# Nanobody changes at the surface of a GFA family protein

Target, a GFA family protein from Gammaproteobacteria: MESQHAQGRCLCGAVRFTLRGALPAIYQCHCSECRKITGSAHNASCIVPTDGFTWVQGEDSVTSYVHDSGYRSHFCSRCGSPAPNLMRNGQYFWVPAGALDDTGGMKVKAHLCVSSRASWEATAADGRQFDDVPPFDELISILGDSR

Starting nanobody, numbered sequentially along the chain: EVQLLESGGGLVQAGDSLRLSCAASGRTFLIEAVGWFRQAPGKEREFVAAIGRYRSSPYYADSVKGRFTISRDNAKNTVYLQMNSLKPEDTAIYYCAASLIFSAALVRRADAYDYWGQGTQVTVSS

In silico complex, binder last:
Amino acid sequence: MESQHAQGRCLCGAVRFTLRGALPAIYQCHCSECRKITGSAHNASCIVPTDGFTWVQGEDSVTSYVHDSGYRSHFCSRCGSPAPNLMRNGQYFWVPAGALDDTGGMKVKAHLCVSSRASWEATAADGRQFDDVPPFDELISILGDSR
Amino acid sequence: EVQLLESGGGLVQAGDSLRLSCAASGRTFLIEAVGWFRQAPGKEREFVAAIGRYRSSPYYADSVKGRFTISRDNAKNTVYLQMNSLKPEDTAIYYCAASLIFSAALVRRADAYDYWGQGTQVTVSS
């Protein structure tokens, strides 16, 4: 295959993007900030190289917020859906996994901050388990392994 | 805490250009948006321009579109306002402000900004 594309969007459609290349792996972060931002048990996320990410529309429709802790959130200004953002000096995009249309082959490879897991969440059976956040290079290696 | 320091103001003639600088220091990771506002004597503070973090589209007041350009140097934690074709109506104290939020709905509102500089005077004579 010359290339693969995944498509993603917010709920209302104002924010749309594509990913080129191999399908990304997923990690889930169970920290309390991720739970508050998502209103859920974890934040399910992908990290992709910037040259594999393209805004189709709605980059200007993304609101960003930084908490005093340094935690950042990005979301569609119209509907509130989590939205992609640049990270690591523009080398990577963070992508909410739930924003991707069904791509079938994606797998969870890591769980971060499991020591902060919500008491009502069932124990995950897949992926690596970390009590907190591993070094970025280690996370990227895990997410890129056996795609 | 974030500190903002404006520089580059002065007295110029109509048609001239100036470049304002806003240098940020302290906990600069708290900055999602930087805006420029101005206040003429006897008037309310008004929005001029704003920019977010990486690769964001800038925002401008209609009165300055095409004449002013906002830009950002992340390595220096500095935002610039290039002001071309200045008019006497541009005379004001120019303030740099920073916000924890970058949003199309909020960038023009002074009350959405959390940190403010001391201001720099721009005077444009006819």

All structures and binding outcomes here were predicted by computer, and none was measured.

1. Per the model, changing F to M at position 29 and I to K at position 101 probably impaired recognition of the target. In CDR1, F29 had rested on target G70 and made a backbone hydrogen bond to target R72, while I101 in CDR3 only grazed the target. The variant had no reliable pose, so the cause remained unclear.

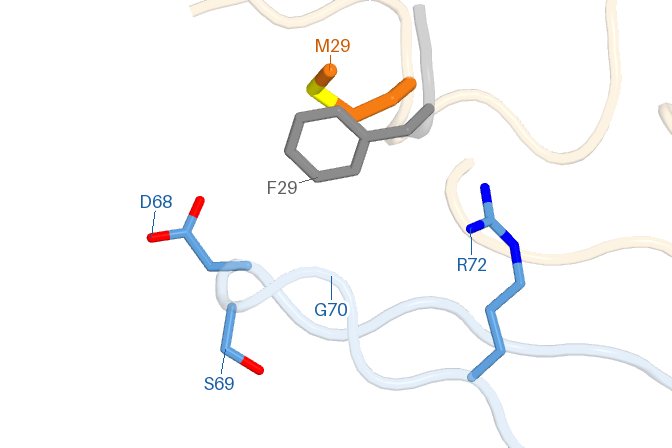
F to M at position 29 near target D68, G70 and R72, with the old side chain gray, the new one orange and target residues blue. Here and below, any dashes link polar atoms that lie close in one sampled model; the description keeps to bonds found in a majority of the models.

2. In terms of predicted binding, E to F at position 32 with Y to K at position 54 was a large step backward. E32 in CDR1 had lain along target S64 to V66, hydrogen-bonding to S64 and forming a salt bridge with R72. Y54 in CDR2 had leaned on target L86. No dependable pose emerged, but phenylalanine could have supplied neither of the glutamate's polar bonds.

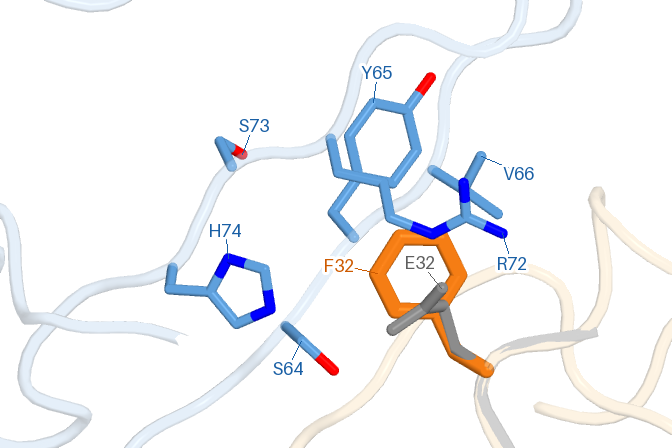
E to F at position 32, laid onto the earlier pose, with target S64, V66 and R72.

3. With F to Y at position 102 and S to G at position 103, the target was expected to be held more weakly. In CDR3, F102 had paired its backbone with target S64, and S103 had hydrogen-bonded to target T63. The model could not place this variant with confidence, though losing the serine hydroxyl and loosening the loop may have hurt.

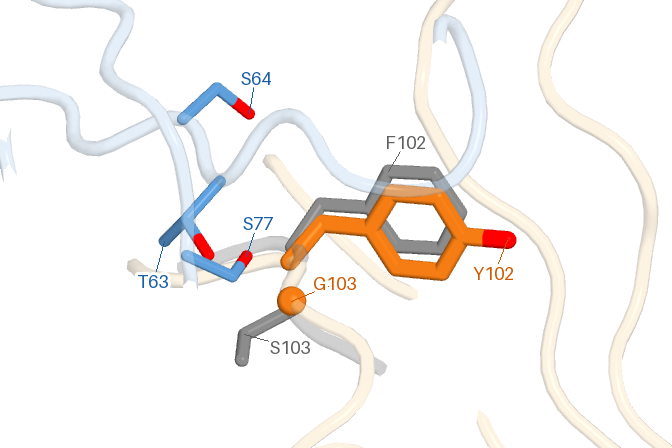
F to Y at position 102 and S to G at position 103, with target T63, S64 and S77.

4. The model suggested that L to R at position 100 with S to D at position 103 enhanced recognition. Like the leucine, R100 packed against target Y65 and paired its backbone with V66. It traded packing on V66 for another hydrogen bond to that backbone and took over the salt bridge to target D68 from binder R27. D103 kept the serine's contacts with target T63. Arginine plausibly suited a site with both an aromatic ring and an acid, though neither change was tested alone. This became the working design.

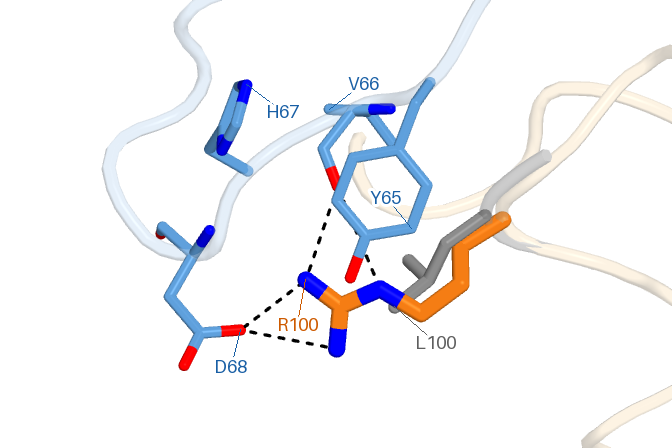
L to R at position 100, with target Y65, V66 and D68.

5. For modelled binding, Y to E at position 54 with R to V at position 55 fell far behind the working design. There, Y54 had only brushed target L86 and R88, while R55 lay against L86. Without a trustworthy pose for the variant, these modest CDR2 contacts did not explain so large a drop.

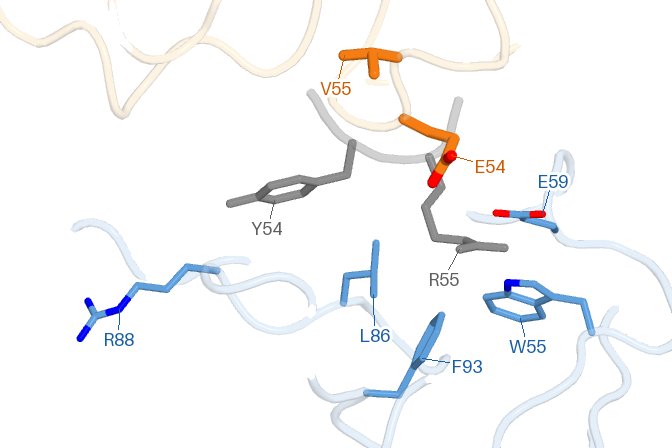
Y to E at position 54 and R to V at position 55, laid onto the earlier pose, with target E59, L86 and R88.

6. Adopting F to W at position 102 and A to R at position 105 was predicted to tighten the hold on the target. W102 preserved the backbone bond to target S64. The alanine had made no lasting contact, whereas R105 reached target S77, packing against it and hydrogen-bonding to its backbone. Binder R100 gained packing on target V66, and binder E32 lost its bond to S64. The arginine's reach may have extended the CDR3 interface, and both changes entered the working design.

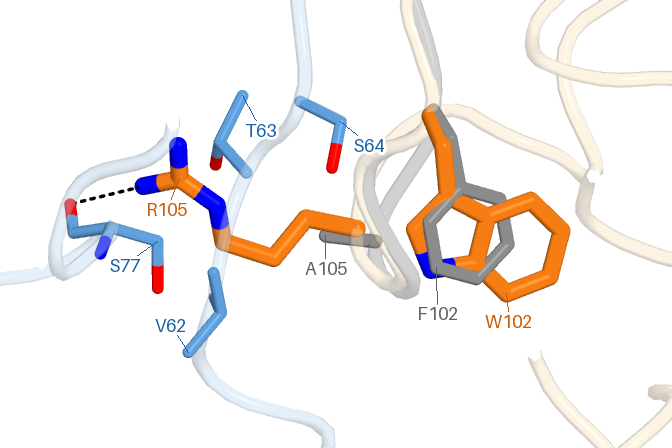
F to W at position 102 and A to R at position 105, with target T63, S64 and S77.

7. Per the model, W to L at position 102 with D to S at position 103 probably impaired recognition. The backbone bond to target S64 and the contacts with target T63 survived, and binder I101 gained packing on T63. The contacts therefore did not account for the loss.

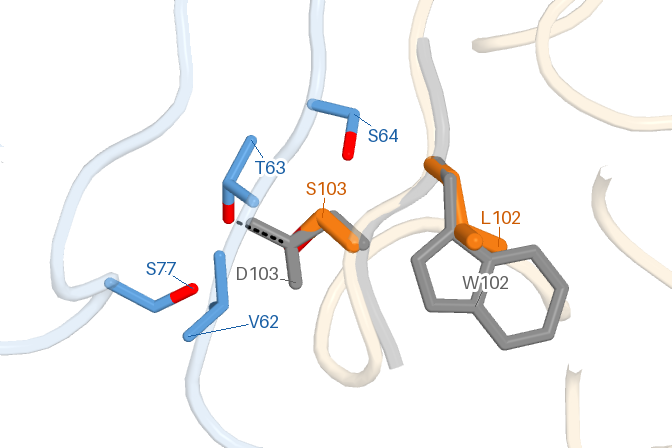
W to L at position 102 and D to S at position 103, with target T63, S64 and S77.

8. In predicted binding, F to L at position 29 with L to I at position 30 was a step backward. L29 kept the backbone bond to target R72 but no longer covered G70. I30 packed on target D68, which the leucine had only skimmed, and binder R27 regained its salt bridge there. A flat ring can sit closely over a glycine, and losing that fit may have outweighed the gains.

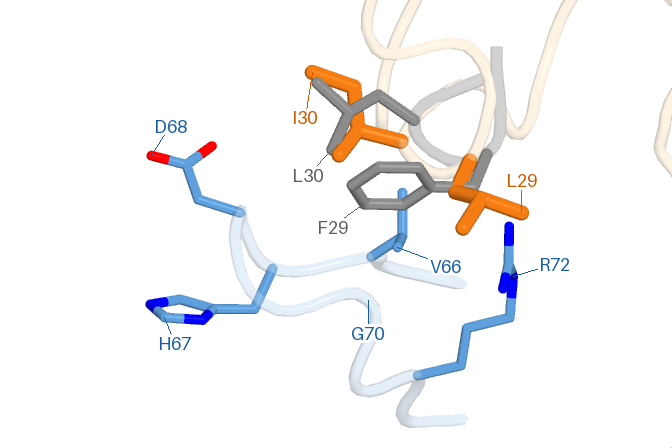
F to L at position 29 and L to I at position 30, with target D68, G70 and R72.

9. With L to S at position 30 and R to K at position 55, the computed hold on the target weakened. Both leucine and serine only grazed target V66 to D68. R55 had lain against target E59, whereas K55 settled on L86. These small shifts offered no clear explanation.

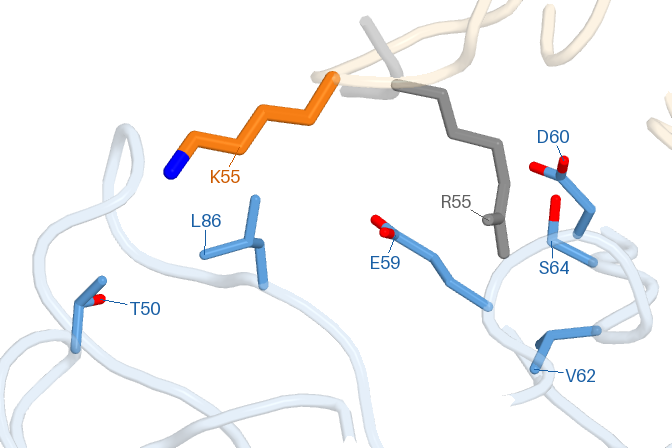
R to K at position 55, with target E59, D60 and L86.

10. According to the model, R to W at position 53 with R to L at position 55 probably left recognition intact. R53 had packed against target R72 despite their like charges, and W53 made no persistent contact. L55 left target E59 for the hydrophobic L86 and F93. Binder F29 moved its backbone bond from target R72 to R88, while binder E32 and Y54 gained packing on target Y65 and R72, respectively. Gains and losses may have cancelled, and the working design was unchanged.

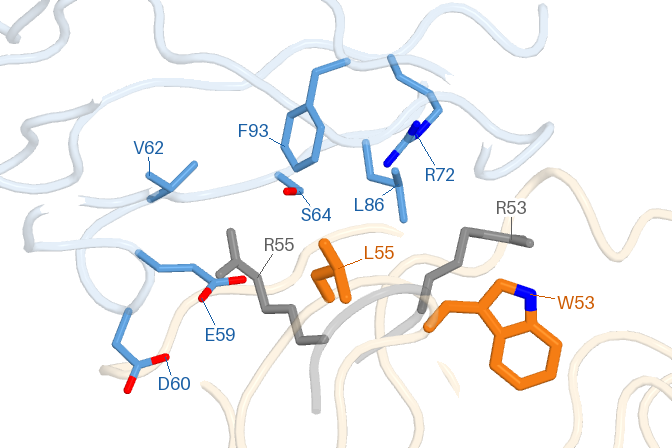
R to W at position 53 and R to L at position 55, with target E59, R72, L86 and F93.

11. As for predicted binding, E to G at position 32 with Y to I at position 54 lost ground. Glycine gave up the salt bridge to target R72 and nearly all contact with V66, and binder R100 also came off V66. I54 lost the tyrosine's packing on target L86 and merely brushed N85. Both the acid and the ring looked useful, although their contributions could not be separated.

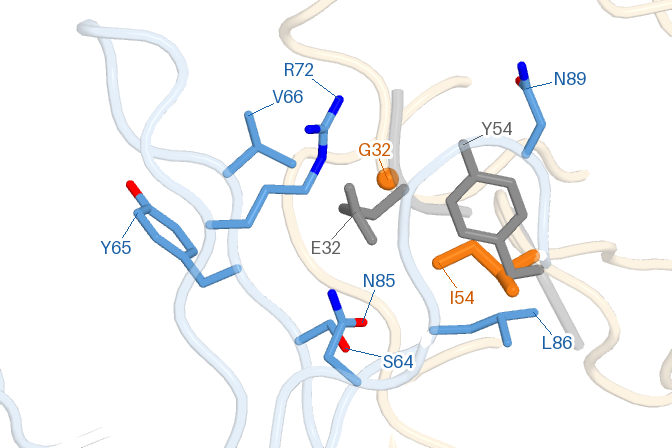
E to G at position 32 and Y to I at position 54, with target V66, R72, N85 and L86.

12. Given F to L at position 29 and D to Q at position 103, the target was expected to be bound less tightly. L29 again left target G70 uncovered. The longer Q103 still packed on target T63 but lost the hydrogen bond to it, bonding instead to target S77 and the D60 backbone. These new contacts apparently did not compensate.

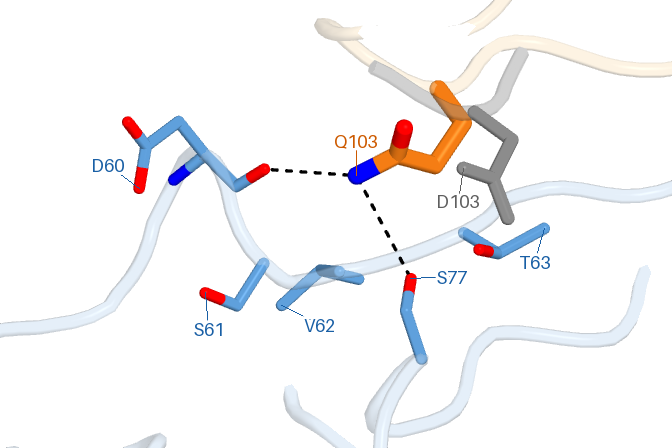
D to Q at position 103, with target D60, T63 and S77.

13. Per the model, S to R at position 57 with I to T at position 101 probably enhanced recognition. In the working design, S57 in CDR2 had no stable contact, whereas R57 formed a salt bridge with target D60. T101, like the isoleucine, only skimmed target T63 to Y65. The new charge pair was the likelier cause, though it was not isolated, and both changes were carried forward.

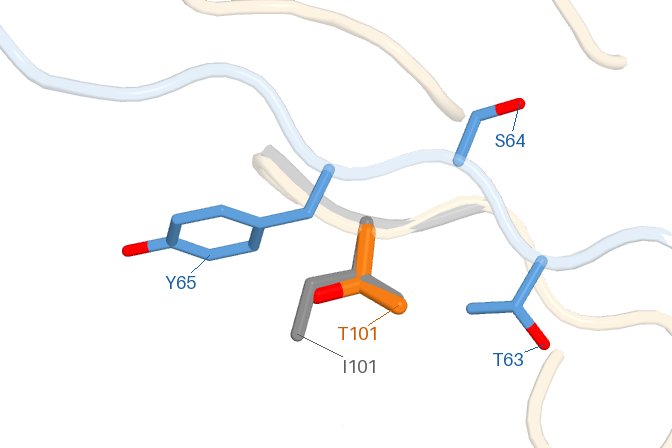
I to T at position 101, with target T63, S64 and Y65.

14. In terms of modelled binding, F to E at position 29 with R to K at position 105 was a setback. E29 retained the backbone bond to target R72 but lost the packing on G70. K105 lost the arginine's by now faint contact with target S77 and R78. Binder L30 and E32 gained some packing, but binder Y59 lost its hydrogen bond to target D60, and binder R100 came off target Y65. The result again fitted a preference for a ring at 29.

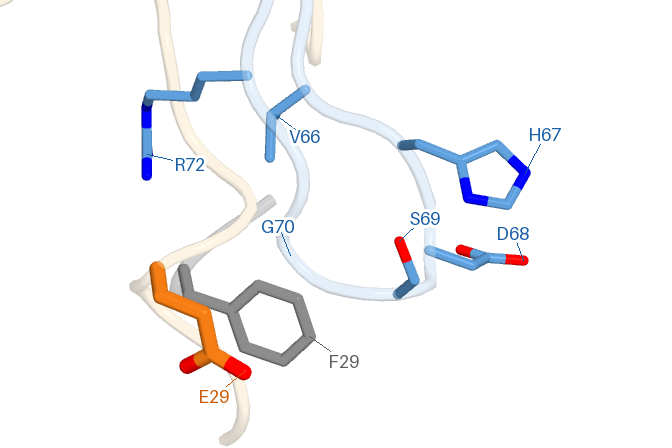
F to E at position 29, with target D68, G70 and R72.

15. With Y to H at position 59 and S to G at position 99, the target was predicted to be held about equally tightly. H59 lost the tyrosine's hydrogen bond to target D60, position 99 stayed out of steady contact, and binder L30 gained packing on target D68. The tyrosine's bond seemed dispensable, perhaps because binder R57 also engaged D60. The working design was retained.

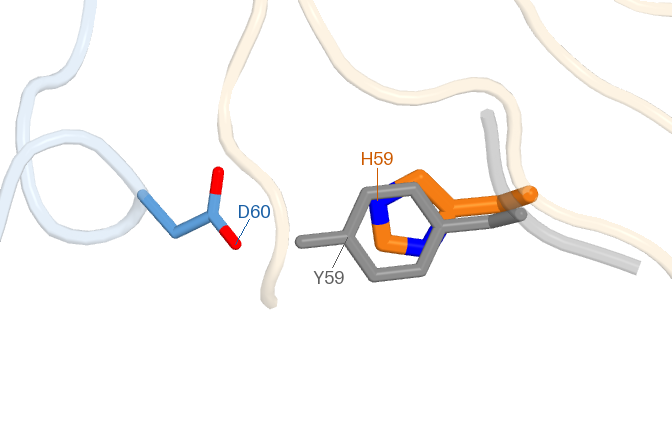
Y to H at position 59, with target D60.

16. The model indicated that L to F at position 30 with D to E at position 103 severely impaired recognition. F30 extended the leucine's packing from target V66 to H67 and D68, and binder F29 and E32 also gained packing. However, binder R27 lost its hydrogen bond to the target D68 backbone, and E103 touched target T63 and S77 without the aspartate's bond to T63. The extra bulk may have disrupted polar bonds that mattered more than the added packing.

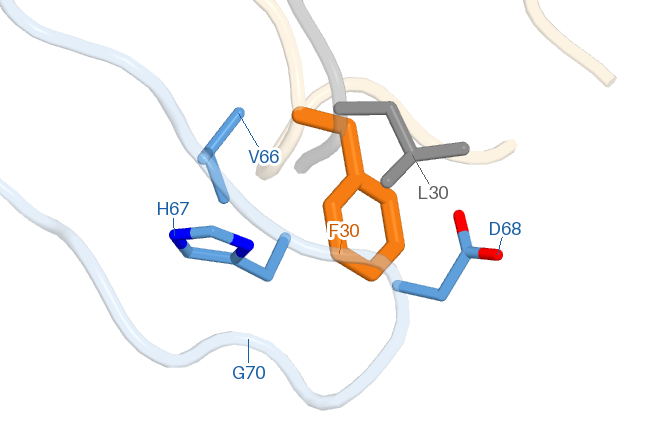
L to F at position 30, with target V66, H67 and D68.

The best design overall was design 13, which carried R57, R100, T101, W102, D103 and R105. Its predicted binding was far better than the start's, with moderate confidence in the interface.

Final nanobody: EVQLLESGGGLVQAGDSLRLSCAASGRTFLIEAVGWFRQAPGKEREFVAAIGRYRSRPYYADSVKGRFTISRDNAKNTVYLQMNSLKPEDTAIYYCAASRTWDARLVRRADAYDYWGQGTQVTVSS

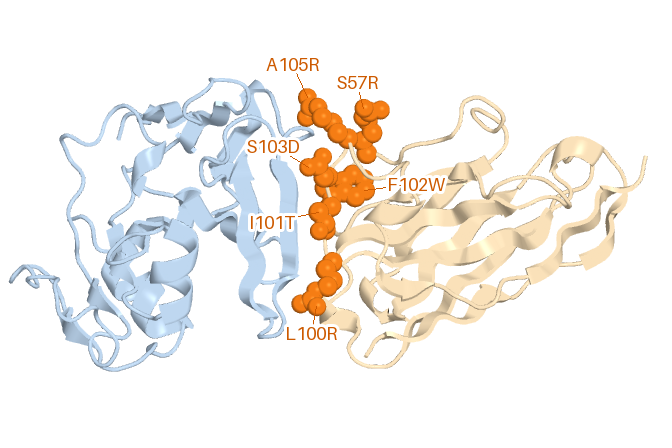
The final complex, with the target pale blue, the binder pale orange and side chains that differ from the start as orange spheres.

Since all changes came in pairs, the preferences at single positions remained inferences. The predictions favored a CDR3 whose backbone paired with target S64 and V66 through positions 102 and 100. They favored tryptophan at 102, arginine at 100 to reach target D68, and a short side chain at 103, preferably aspartate, that could hydrogen-bond to target T63. Arginine at 105 may have helped near target S77, although that contact faded.

In CDR1 and CDR2, the predictions favored phenylalanine at 29 over target G70, leucine at 30, glutamate at 32 opposite target R72, tyrosine at 54 against target L86, and arginine at 57 opposite target D60. They disfavored designs that replaced binder F29, L30, E32 or Y54, or that lengthened or removed the side chain at 103, even when new contacts appeared elsewhere.